# A nanobody facing an aromatic pocket: which side chains suit the CULT domain?

How does a binder hold a surface that is rich in tryptophan yet edged with polar and charged groups? Greasy side chains can cover the aromatic rings, but the rim asks for hydrogen bonds and matched charges. That is the problem posed by the CULT domain-containing protein from Terasakiella, a relative of the drug-binding domain of cereblon. The binder here is a nanobody, a single antibody domain that reaches its target mostly through three loops, CDR1 to CDR3.

Every structure and outcome below is computed; none is measured in an assay.

Target sequence: MPLDAQKDLSDKDELLLGKEKLFCASCGHWVTTNELKVSIKEAHDHTVFNPAGIVFNIGCFRDAPGCWATGTPSSDFSWFSGYHWRMALCEGCGKHMGWLFTGGEPFPAFYGLILKYLSETSNNDTKS

Starting nanobody: QVQLVESGGGLVQAGGSLRLSCAASGFTDNIDAMAWYRQAPGKEREWVAAIDVADGSTRYADSVKGRFTISRDNAKNTVYLQMNSLKPEDTAVYYCNVLAVFGIDYFEHYWGQGTQVTVSA

Co-folded model of the target and the binder:
Amino acid sequence: MPLDAQKDLSDKDELLLGKEKLFCASCGHWVTTNELKVSIKEAHDHTVFNPAGIVFNIGCFRDAPGCWATGTPSSDFSWFSGYHWRMALCEGCGKHMGWLFTGGEPFPAFYGLILKYLSETSNNDTKS
Amino acid sequence: QVQLVESGGGLVQAGGSLRLSCAASGFTDNIDAMAWYRQAPGKEREWVAAIDVADGSTRYADSVKGRFTISRDNAKNTVYLQMNSLKPEDTAVYYCNVLAVFGIDYFEHYWGQGTQVTVSA
């Protein structure tokens, strides 16, 4: 495979995955793809609130390979009944990207990722 | 009165080794992860390695895999970074980081003051 394309950036494979790739908006690390979107509780997009009233707009994904989920699963304040949550952090820079939700139905696990922290372009093109 | 104290930095020749320590105090059993970051002059701070407090699993940046090892003494809330086969590119201020979690979206990263690592050619 070509040297440039071994970074999965600039050929037909990237065109297909690039249309579907989602990156950390802060550091450009590859996080997930649009193909991994799922509907949880009848929607992909959810607006959720923390106990302090801070709003998050999250999207649900069956997997987020560029995230590291950490900590002990907790049901405290879980937005998805039946699911426990763990923090999900960007593997590239450690930014909080969302949560891994586990232990529920019909999907045993899914990621709820904060949509404004995802970018369809790598780090070089996006700064805000 | 949360406190993070790094130690173990210094000057070392390329190919050498250093071991960094970070002692965390004042936390109330709410530490989820401990990590090392580094920042070279004129560059953005970058993540180096992390360890999950609950299960001990570790993660490494690609640039240090195979050369650096993170470990933790749970009884003392102390994290270590063993740095082997050091390169001039590893020259940076190394920061200890603690992720403390208080709720589903209420967490804080706490940072140490940093310890300088300088790798001479």
């Amino acid at each position: 495979m070509p040297l440039d394309a071994q970074k999965d950036l600039s050929d037909k494979d990237e065109l297909l995955l690039g249309k579907e790739k989602l990156f950390c908006a802060s550091c450009g690390h590859w996080v997930t793809t649009n193909e991994l979107k799922v509907s949880i509780k009848e929607a992909h997009d959810h607006t959720v609130f923390n106990p302090a009233g801070i709003v998050f707009n999250i999207g649900c994904f069956r997997d987020a390979p560029g995230c590291w989920a950490t900590g002990t699963p907790s049901s405290d304040f879980s937005w998805f009944s039946g699911y426990h949550w763990r923090m999900a952090l960007c593997e590239g820079c450690g930014k909080h990207m969302g949560w891994l939700f586990t232990g529920g139905e019909p999907f045993p696990a899914f990621y709820g990722l904060i949509l404004k922290y995802l970018s369809e372009t790598s780090n070089n093109d996006t700064k805000s | 009165q949360v406190q993070l104290v790094e130690s173990g930095g210094g000057l070392v020749q390329a190919g050498g080794s250093l071991r960094l320590s970070c002692a965390a105090s004042g936390f109330t059993d709410n530490i989820d992860a401990m990590a090392w970051y580094r920042q070279a002059p004129g560059k953005e701070r970058e993540w180096v390695a992390a360890i999950d407090v609950a299960d001990g699993s570790t993660r490494y940046a690609d640039s240090v895999k195979g050369r650096f090892t993170i470990s933790r003494d749970n009884a003392k809330n102390t994290v270590y970074l063993q740095m082997n086969s050091l390169k001039p590119e590893d020259t940076a201020v190394y920061y200890c980081n603690v992720l403390a979690v208080f709720g589903i979206d209420y967490f804080e990263h706490y940072w140490g003051q940093g310890t300088q690592v300088t790798v001479s050619a």

Residues are counted sequentially along each chain, not by an antibody numbering scheme.

In the starting model, the binder's CDR3 covers the target's aromatic patch: Ile104 lies against Phe77, Trp79, Trp85 and Trp99, while Asp105 reaches Asn50 and Phe56. CDR1 and CDR2 sit over Trp68, Thr70 and Gly71, and the binder's Arg59 pairs with the target's Glu91. Each trial changes the current lead, which is replaced only when a variant comes out ahead.

## 1. Gly103→Ser + Ile104→Pro

Can the CDR3 tip take a stiffer residue? Ile104 touches the target's Phe77, Trp79, Trp85 and Trp99, and its backbone hydrogen-bonds to Trp99. Its neighbor Gly103 only grazes Trp85.

Prediction: the pair comes out behind, and the starting design remains the current lead. The model gives no dependable position for either new residue, so the contacts cannot say which change is responsible.

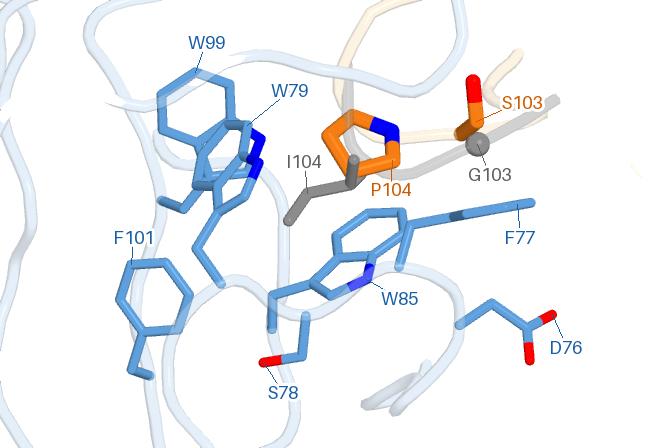
Ile104→Pro and Gly103→Ser beside the target's Phe77, Trp79, Trp85 and Trp99, with the old side chains gray, the new ones orange and the target's residues blue. Each close-up shows one of several predicted models, with close polar atoms joined by dashes; the description keeps to bonds found in a majority of the models.

## 2. Arg59→Asp + Asp105→Ser + Phe107→Tyr

What if a charge flips in CDR2 while CDR3 becomes less charged and slightly more polar? Arg59 lies on the target's Trp68 and forms a salt bridge with Glu91. Asp105 hydrogen-bonds to Asn50 and touches Phe56; Phe107 covers Met87 and His96.

Prediction: this trio comes out behind, and the lead stands. No trustworthy contacts are modelled for the new residues. A likely factor is Asp59, which would place a negative charge near the target's negative Glu91.

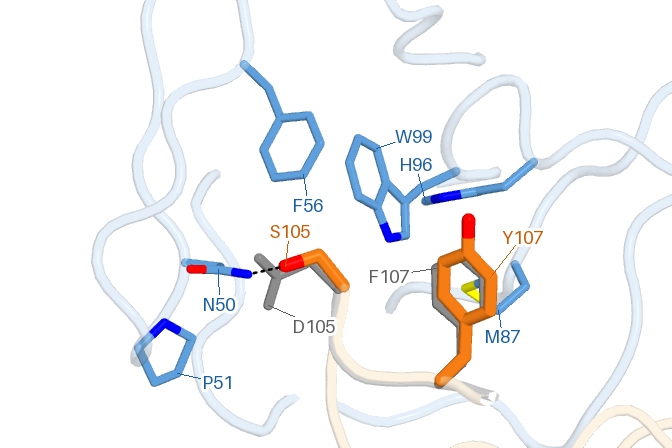
Asp105→Ser and Phe107→Tyr near the target's Asn50, Phe56, Met87 and His96.

## 3. Leu99→Arg

Would a long, charged side chain serve in CDR3 where Leu99 rests against the target's Leu89?

Prediction: Arg99 comes out behind, so Leu99 stays. Its placement is too uncertain to read contacts from, but a charge is probably a poor partner for a greasy leucine.

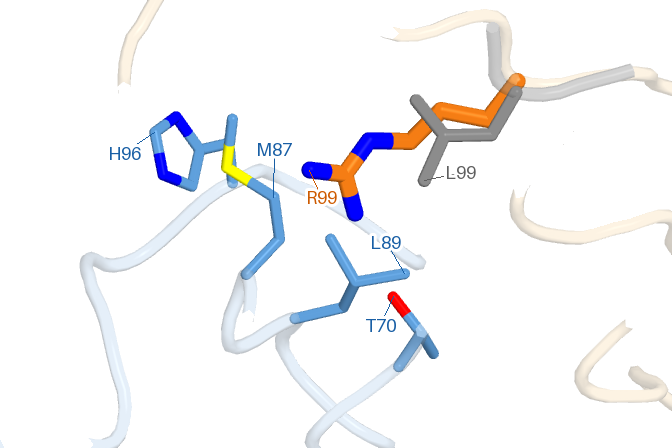
Leu99→Arg near the target's Met87 and Leu89.

## 4. Asp52→Ser + Ile104→Met

Can a shorter polar residue in CDR2 and a more flexible greasy one in CDR3 do the same work? Asp52 hydrogen-bonds to the target's Thr70 and to the backbone of Gly71. Ile104 fills the aromatic patch described in the first trial.

Prediction: behind again, with no change of lead. The variant's interface is not reliably modelled. Losing the acid's charge may matter, but the two changes cannot be separated.

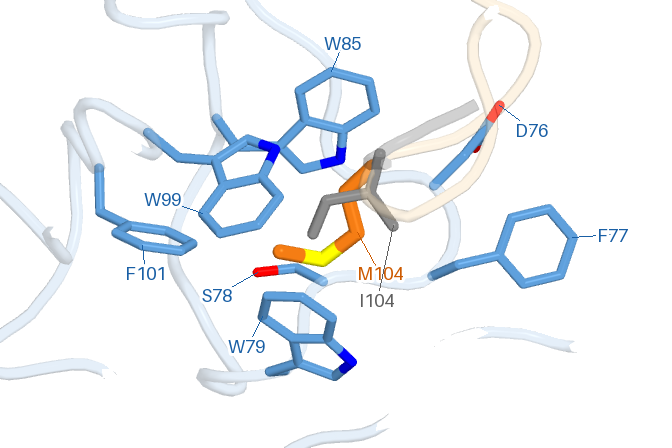
Ile104→Met near the target's Phe77, Trp79, Trp85 and Trp99.

## 5. Val101→Thr

Is shape alone enough at Val101, a CDR3 residue that touches the target's Trp85 and Met87? Threonine is close to valine in size but carries a hydroxyl.

Prediction: the threonine version comes out behind and is set aside. The new contacts are unresolved; with size nearly constant, the added polarity is the likelier problem.

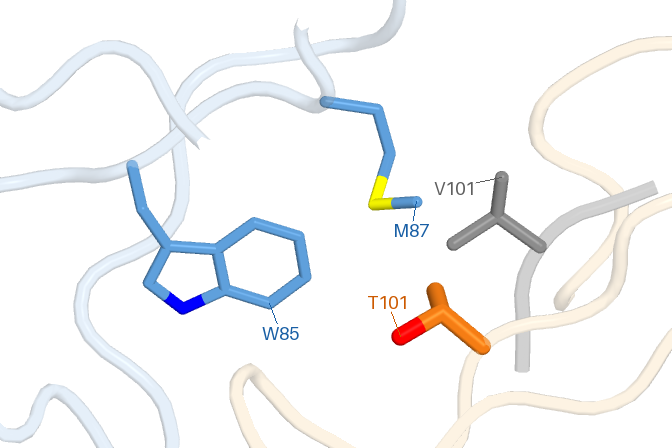
Val101→Thr near the target's Trp85 and Met87.

## 6. Asp105→Ser + Phe107→Tyr

How do the two CDR3 changes from the second trial fare when Arg59 is left alone? Asp105 still begins with its hydrogen bond to the target's Asn50, and Phe107 with its contacts to Met87 and His96.

Prediction: the pair comes out ahead and becomes the current lead. Ser105 keeps the Asn50 hydrogen bond and the Phe56 contact and adds Trp99; Tyr107 keeps both of its partners. Perhaps an uncharged residue sits more easily among the aromatics, though the pair does not show which change helps. Set beside the second trial, it does indicate that Arg59→Asp is harmful in this setting.

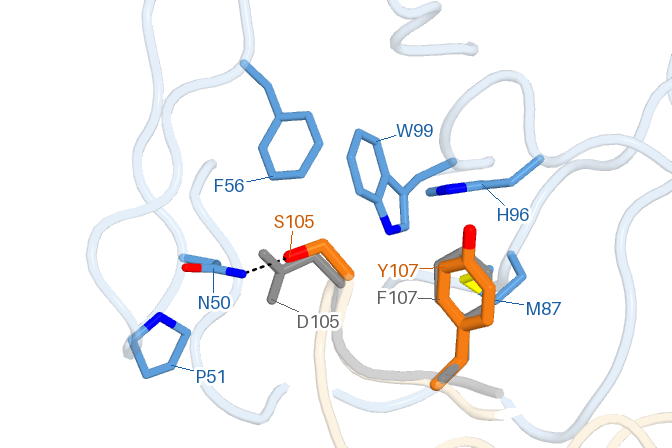
Asp105→Ser and Phe107→Tyr near the target's Asn50, Phe56, Met87, His96 and Trp99.

## 7. Asp52→Trp + Arg59→Gln + Leu99→Tyr

Could bigger aromatics and a neutral residue replace the charges of CDR2? In the current lead, Asp52 touches the target's Thr70 and hydrogen-bonds to the Gly71 backbone, Arg59 pairs with Glu91 over Trp68, and Leu99 meets Leu89.

Prediction: the triple comes out far behind, and the lead is kept. None of the three is placed with confidence. Gln59 has no charge to offer Glu91, a plausible part of the loss but not a proven one.

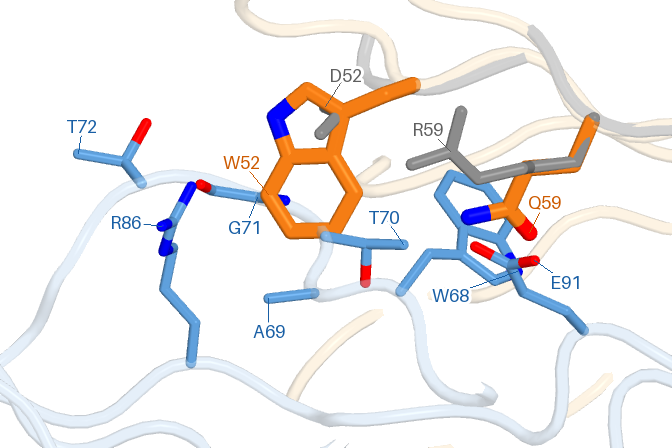
Asp52→Trp and Arg59→Gln laid onto the earlier design's pose, near the target's Trp68, Thr70, Gly71 and Glu91.

## 8. Asp52→Ile + Ser57→Gly + Leu99→Pro

Does CDR2 tolerate a greasy residue in place of its acid? Asp52 and Leu99 have the same partners as in the previous trial; Ser57 makes only marginal contact with the target's Trp68.

Prediction: far behind, and nothing is carried forward. The model offers no firm contacts to compare. Isoleucine cannot supply the hydrogen bond that Asp52 makes to Gly71, which may contribute.

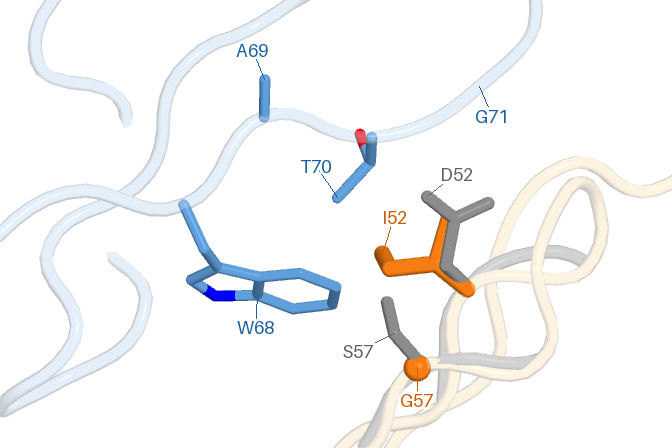
Asp52→Ile and Ser57→Gly laid onto the earlier design's pose, near the target's Trp68, Thr70 and Gly71.

## 9. Ser105→Asn

Is there room for a larger polar side chain at Ser105, which hydrogen-bonds to the target's Asn50 and touches Phe56 and Trp99?

Prediction: asparagine comes out behind, and Ser105 is retained. Its contacts are not settled in the model. Both residues are polar and uncharged, so the extra size is the plainer suspect.

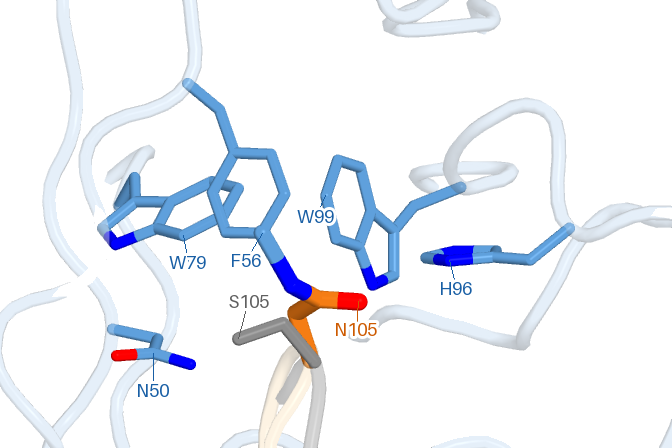
Ser105→Asn near the target's Asn50, Phe56 and Trp99.

## 10. Asp52→Thr + Ile104→Arg + Tyr107→Phe

What happens when a charge enters the aromatic patch while two polar positions are altered? Asp52 holds the target's Gly71 backbone, Ile104 lies among Phe77, Trp79, Trp85 and Trp99, and Tyr107 covers Met87 and His96.

Prediction: this combination comes out far behind, leaving the lead untouched. No new contact can be trusted. Arg104 would bring a charge to a mostly greasy patch, a reasonable but unisolated explanation.

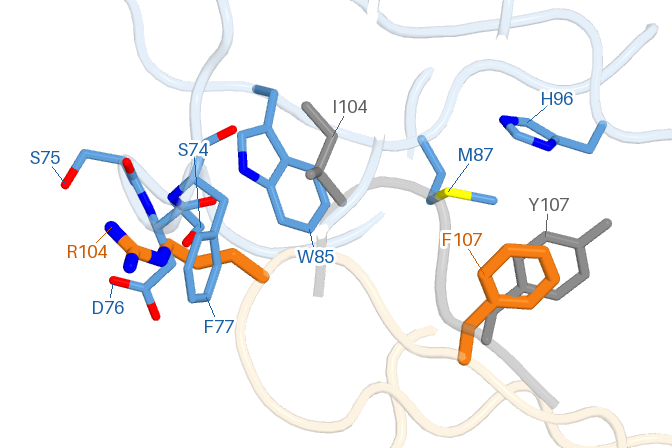
Ile104→Arg and Tyr107→Phe laid onto the earlier design's pose, near the target's Phe77, Trp85, Met87 and His96.

## 11. Ile51→Leu + Ile104→Val

Do small, conservative greasy swaps matter? Ile51 only brushes the target's Trp68, whereas Ile104 is central to the aromatic patch.

Prediction: yes; the variant comes out far behind and is dropped. Valine is smaller than isoleucine and may fill the patch less well, but so large a drop is not explained by the contacts, which are unresolved.

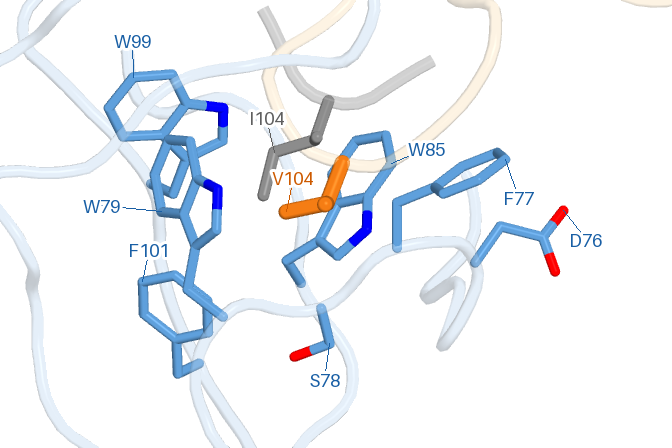
Ile104→Val near the target's Phe77, Trp79, Trp85 and Trp99.

## 12. Asp32→Ala + Ser105→Arg

Can CDR1 lose its acid while CDR3 gains a long base? Asp32 touches the target's Thr70 and Gly71; Ser105 has its hydrogen bond to Asn50 and contacts with Phe56 and Trp99.

Prediction: far behind, with the lead unchanged. Neither new side chain has a dependable pose. Arginine is much larger than serine, which fits the asparagine result, but Asp32→Ala may share the blame.

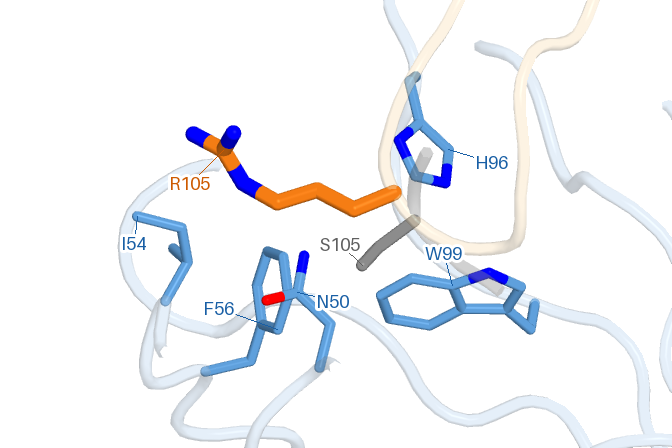
Ser105→Arg near the target's Asn50, Phe56, His96 and Trp99.

## 13. Ala54→Phe

Would a large aromatic ring find partners at Ala54, a CDR2 residue that touches only the target's Gly71?

Prediction: phenylalanine comes out ahead and joins the current lead. Phe54 keeps Gly71 and adds Thr72, Pro73 and Arg86, while the binder's Asp55 gains a salt bridge with Arg86. The larger surface probably helps.

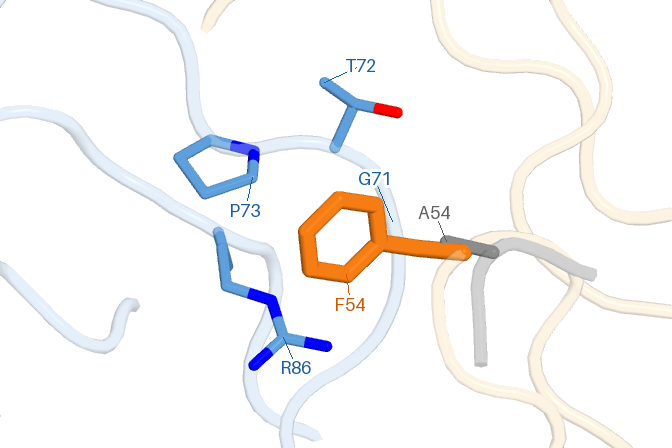
Ala54→Phe near the target's Gly71, Thr72, Pro73 and Arg86.

## 14. Ala33→Trp + Ala50→Tyr + Asp52→Phe

If one aromatic can be added, can three more? Ala33 touches the target's Trp68 and Thr70, and Ala50 touches Trp68. Asp52 now contacts both, hydrogen-bonds to the Gly71 backbone and forms a salt bridge with Arg86.

Prediction: the trio comes out far behind, and the lead holds. The model cannot place the new rings reliably. Crowding and the loss of Asp52's charge are both plausible causes.

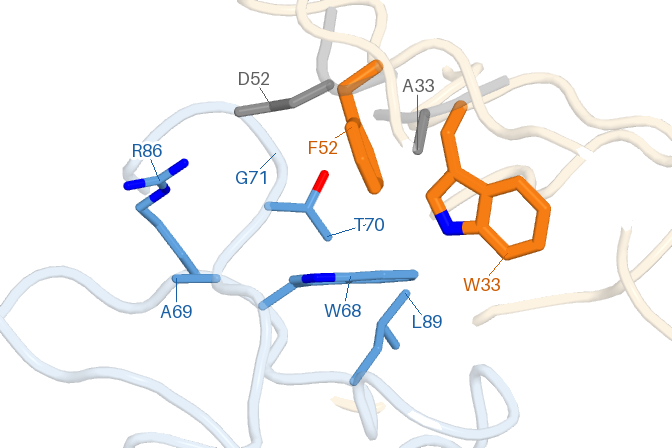
Asp52→Phe and Ala33→Trp near the target's Trp68, Thr70, Gly71 and Arg86.

## 15. Ala33→Thr + Phe54→Ala + Ile104→Pro

Can the lead give up its new aromatic ring if CDR1 and CDR3 change too? Ala33 touches the target's Trp68 and Thr70; Phe54 spans Gly71, Thr72, Pro73 and Arg86; Ile104 covers the aromatic patch and hydrogen-bonds to Trp99 through its backbone.

Prediction: the set comes out ahead, and all three changes enter the current lead. Pro104 retains every listed contact of Ile104, including the backbone hydrogen bond. Thr33 keeps only Thr70, and Ala54 only Gly71. Asp32 gains hydrogen bonds to Thr70 and the Gly71 backbone, plus contact with Met87. Against that, Trp47 loses Glu91 and Ser105 loses its side-chain hydrogen bond to Asn50. The stronger polar grip of Asp32 may help, but no single change can take the credit.

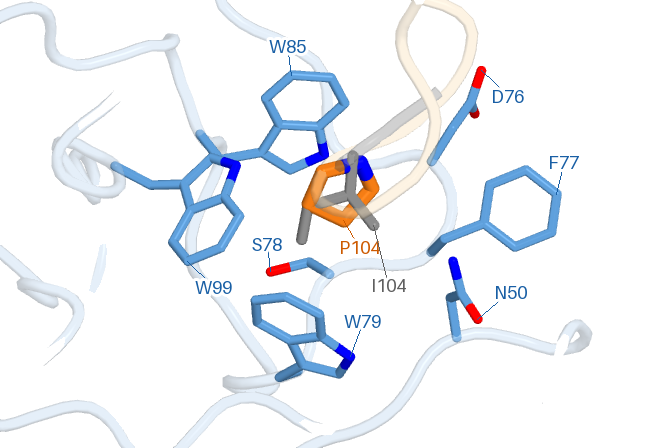
Ile104→Pro near the target's Asn50, Phe77, Trp79, Trp85 and Trp99.

## 16. Asp32→Trp

Would a broad aromatic ring improve on Asp32, which now hydrogen-bonds to the target's Thr70 and the Gly71 backbone and also touches Met87?

Prediction: tryptophan comes out far behind, and Asp32 stays. Trp32 touches Gly71, Trp85 and Met87, but both hydrogen bonds vanish and Thr33 loses Thr70. Asp52 picks up a hydrogen bond to Thr70, apparently too little to compensate for the lost polar contacts.

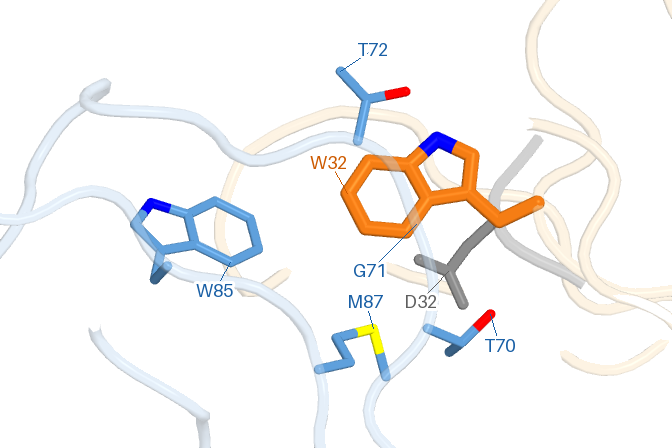
Asp32→Trp near the target's Thr70, Gly71, Trp85 and Met87.

## 17. Ser57→Leu + Phe102→Ser

Can a greasy residue replace Ser57, now hydrogen-bonded to the target's Trp68, while Phe102, at the margin near Phe77, becomes small and polar?

Prediction: the pair comes out far behind, and the lead is preserved. Leu57 merely skims Trp68, Ser102 remains marginal, and Asp32 loses Met87. Leucine's side chain cannot hydrogen-bond, a likely part of the cost, although Phe102→Ser is not ruled out.

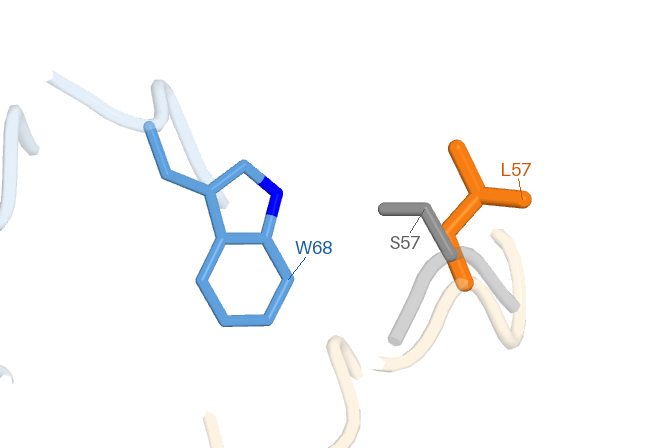
Ser57→Leu near the target's Trp68.

## 18. Arg59→Phe

Is stacking potential against the target's Trp68 enough at Arg59, or does its salt bridge with Glu91 matter too?

Prediction: phenylalanine comes out far behind and is not adopted. Its pose is uncertain, but it carries no charge to pair with Glu91, which is the probable weakness.

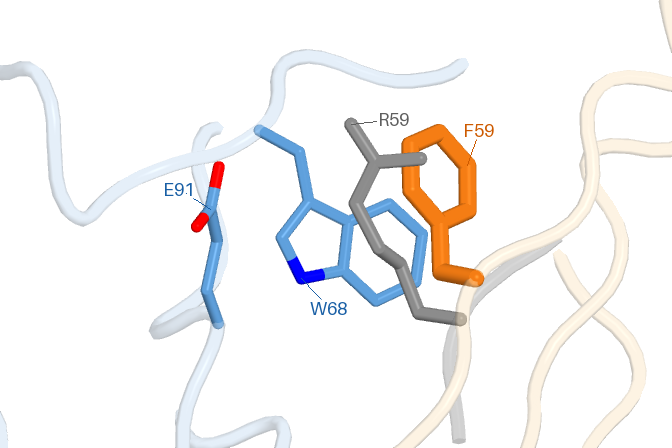
Arg59→Phe near the target's Trp68 and Glu91.

## The overall best

The best design is the lead set in the fifteenth trial. It differs from the start by Ala33→Thr, Ile104→Pro, Asp105→Ser and Phe107→Tyr, and it comes out far ahead of the start in the prediction. Its modelled interface carries only moderate confidence.

Final nanobody: QVQLVESGGGLVQAGGSLRLSCAASGFTDNIDTMAWYRQAPGKEREWVAAIDVADGSTRYADSVKGRFTISRDNAKNTVYLQMNSLKPEDTAVYYCNVLAVFGPSYYEHYWGQGTQVTVSA

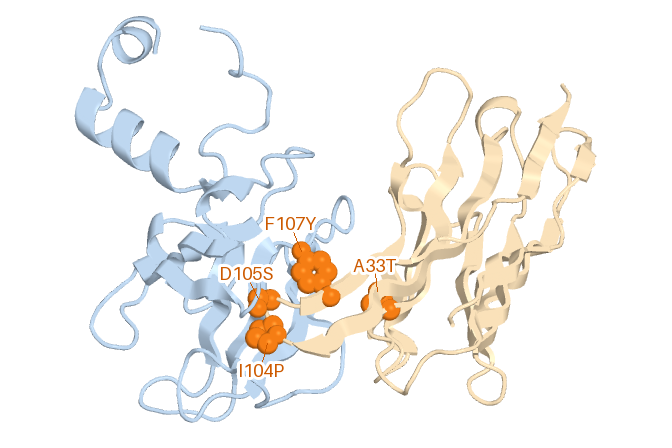
The whole final complex, with the target pale blue, the binder pale orange and the side chains that differ from the start shown as orange spheres.

## What does this target want from a binder?

The predictions favor a greasy CDR3 center with polar and charged anchors around it. The clearest anchor is Arg59, set against the target's Trp68 and Glu91: phenylalanine fails there alone, and aspartate turns a favorable pair unfavorable. Keep a positive charge. Asp32 also deserves to stay, since tryptophan alone costs its hydrogen bonds to Thr70 and Gly71. Asp52 looks similar, as every variant replacing it falls behind, but always alongside other changes.

In CDR3, keep Leu99 against the target's Leu89 and Val101 against Trp85 and Met87; arginine at the first and threonine at the second each fall behind alone. Position 104 needs a compact, nonpolar residue for the tryptophan-rich patch. Proline is in the best design, yet it falls behind when paired with Gly103→Ser, so its value may depend on its surroundings. At 105, near Asn50 and Phe56, small and polar is favored: serine beats asparagine directly. Tyrosine at 107 suits Met87 and His96 in the best design, but its own contribution is not isolated.

In CDR2, Ser57 is worth keeping for its hydrogen bond to Trp68, with the caution that its replacements were never tested alone. Position 54 is more forgiving: phenylalanine helps by itself, yet the best design returns to alanine. Above all, avoid trading the charged anchors for bulk, or putting charge against the greasy center.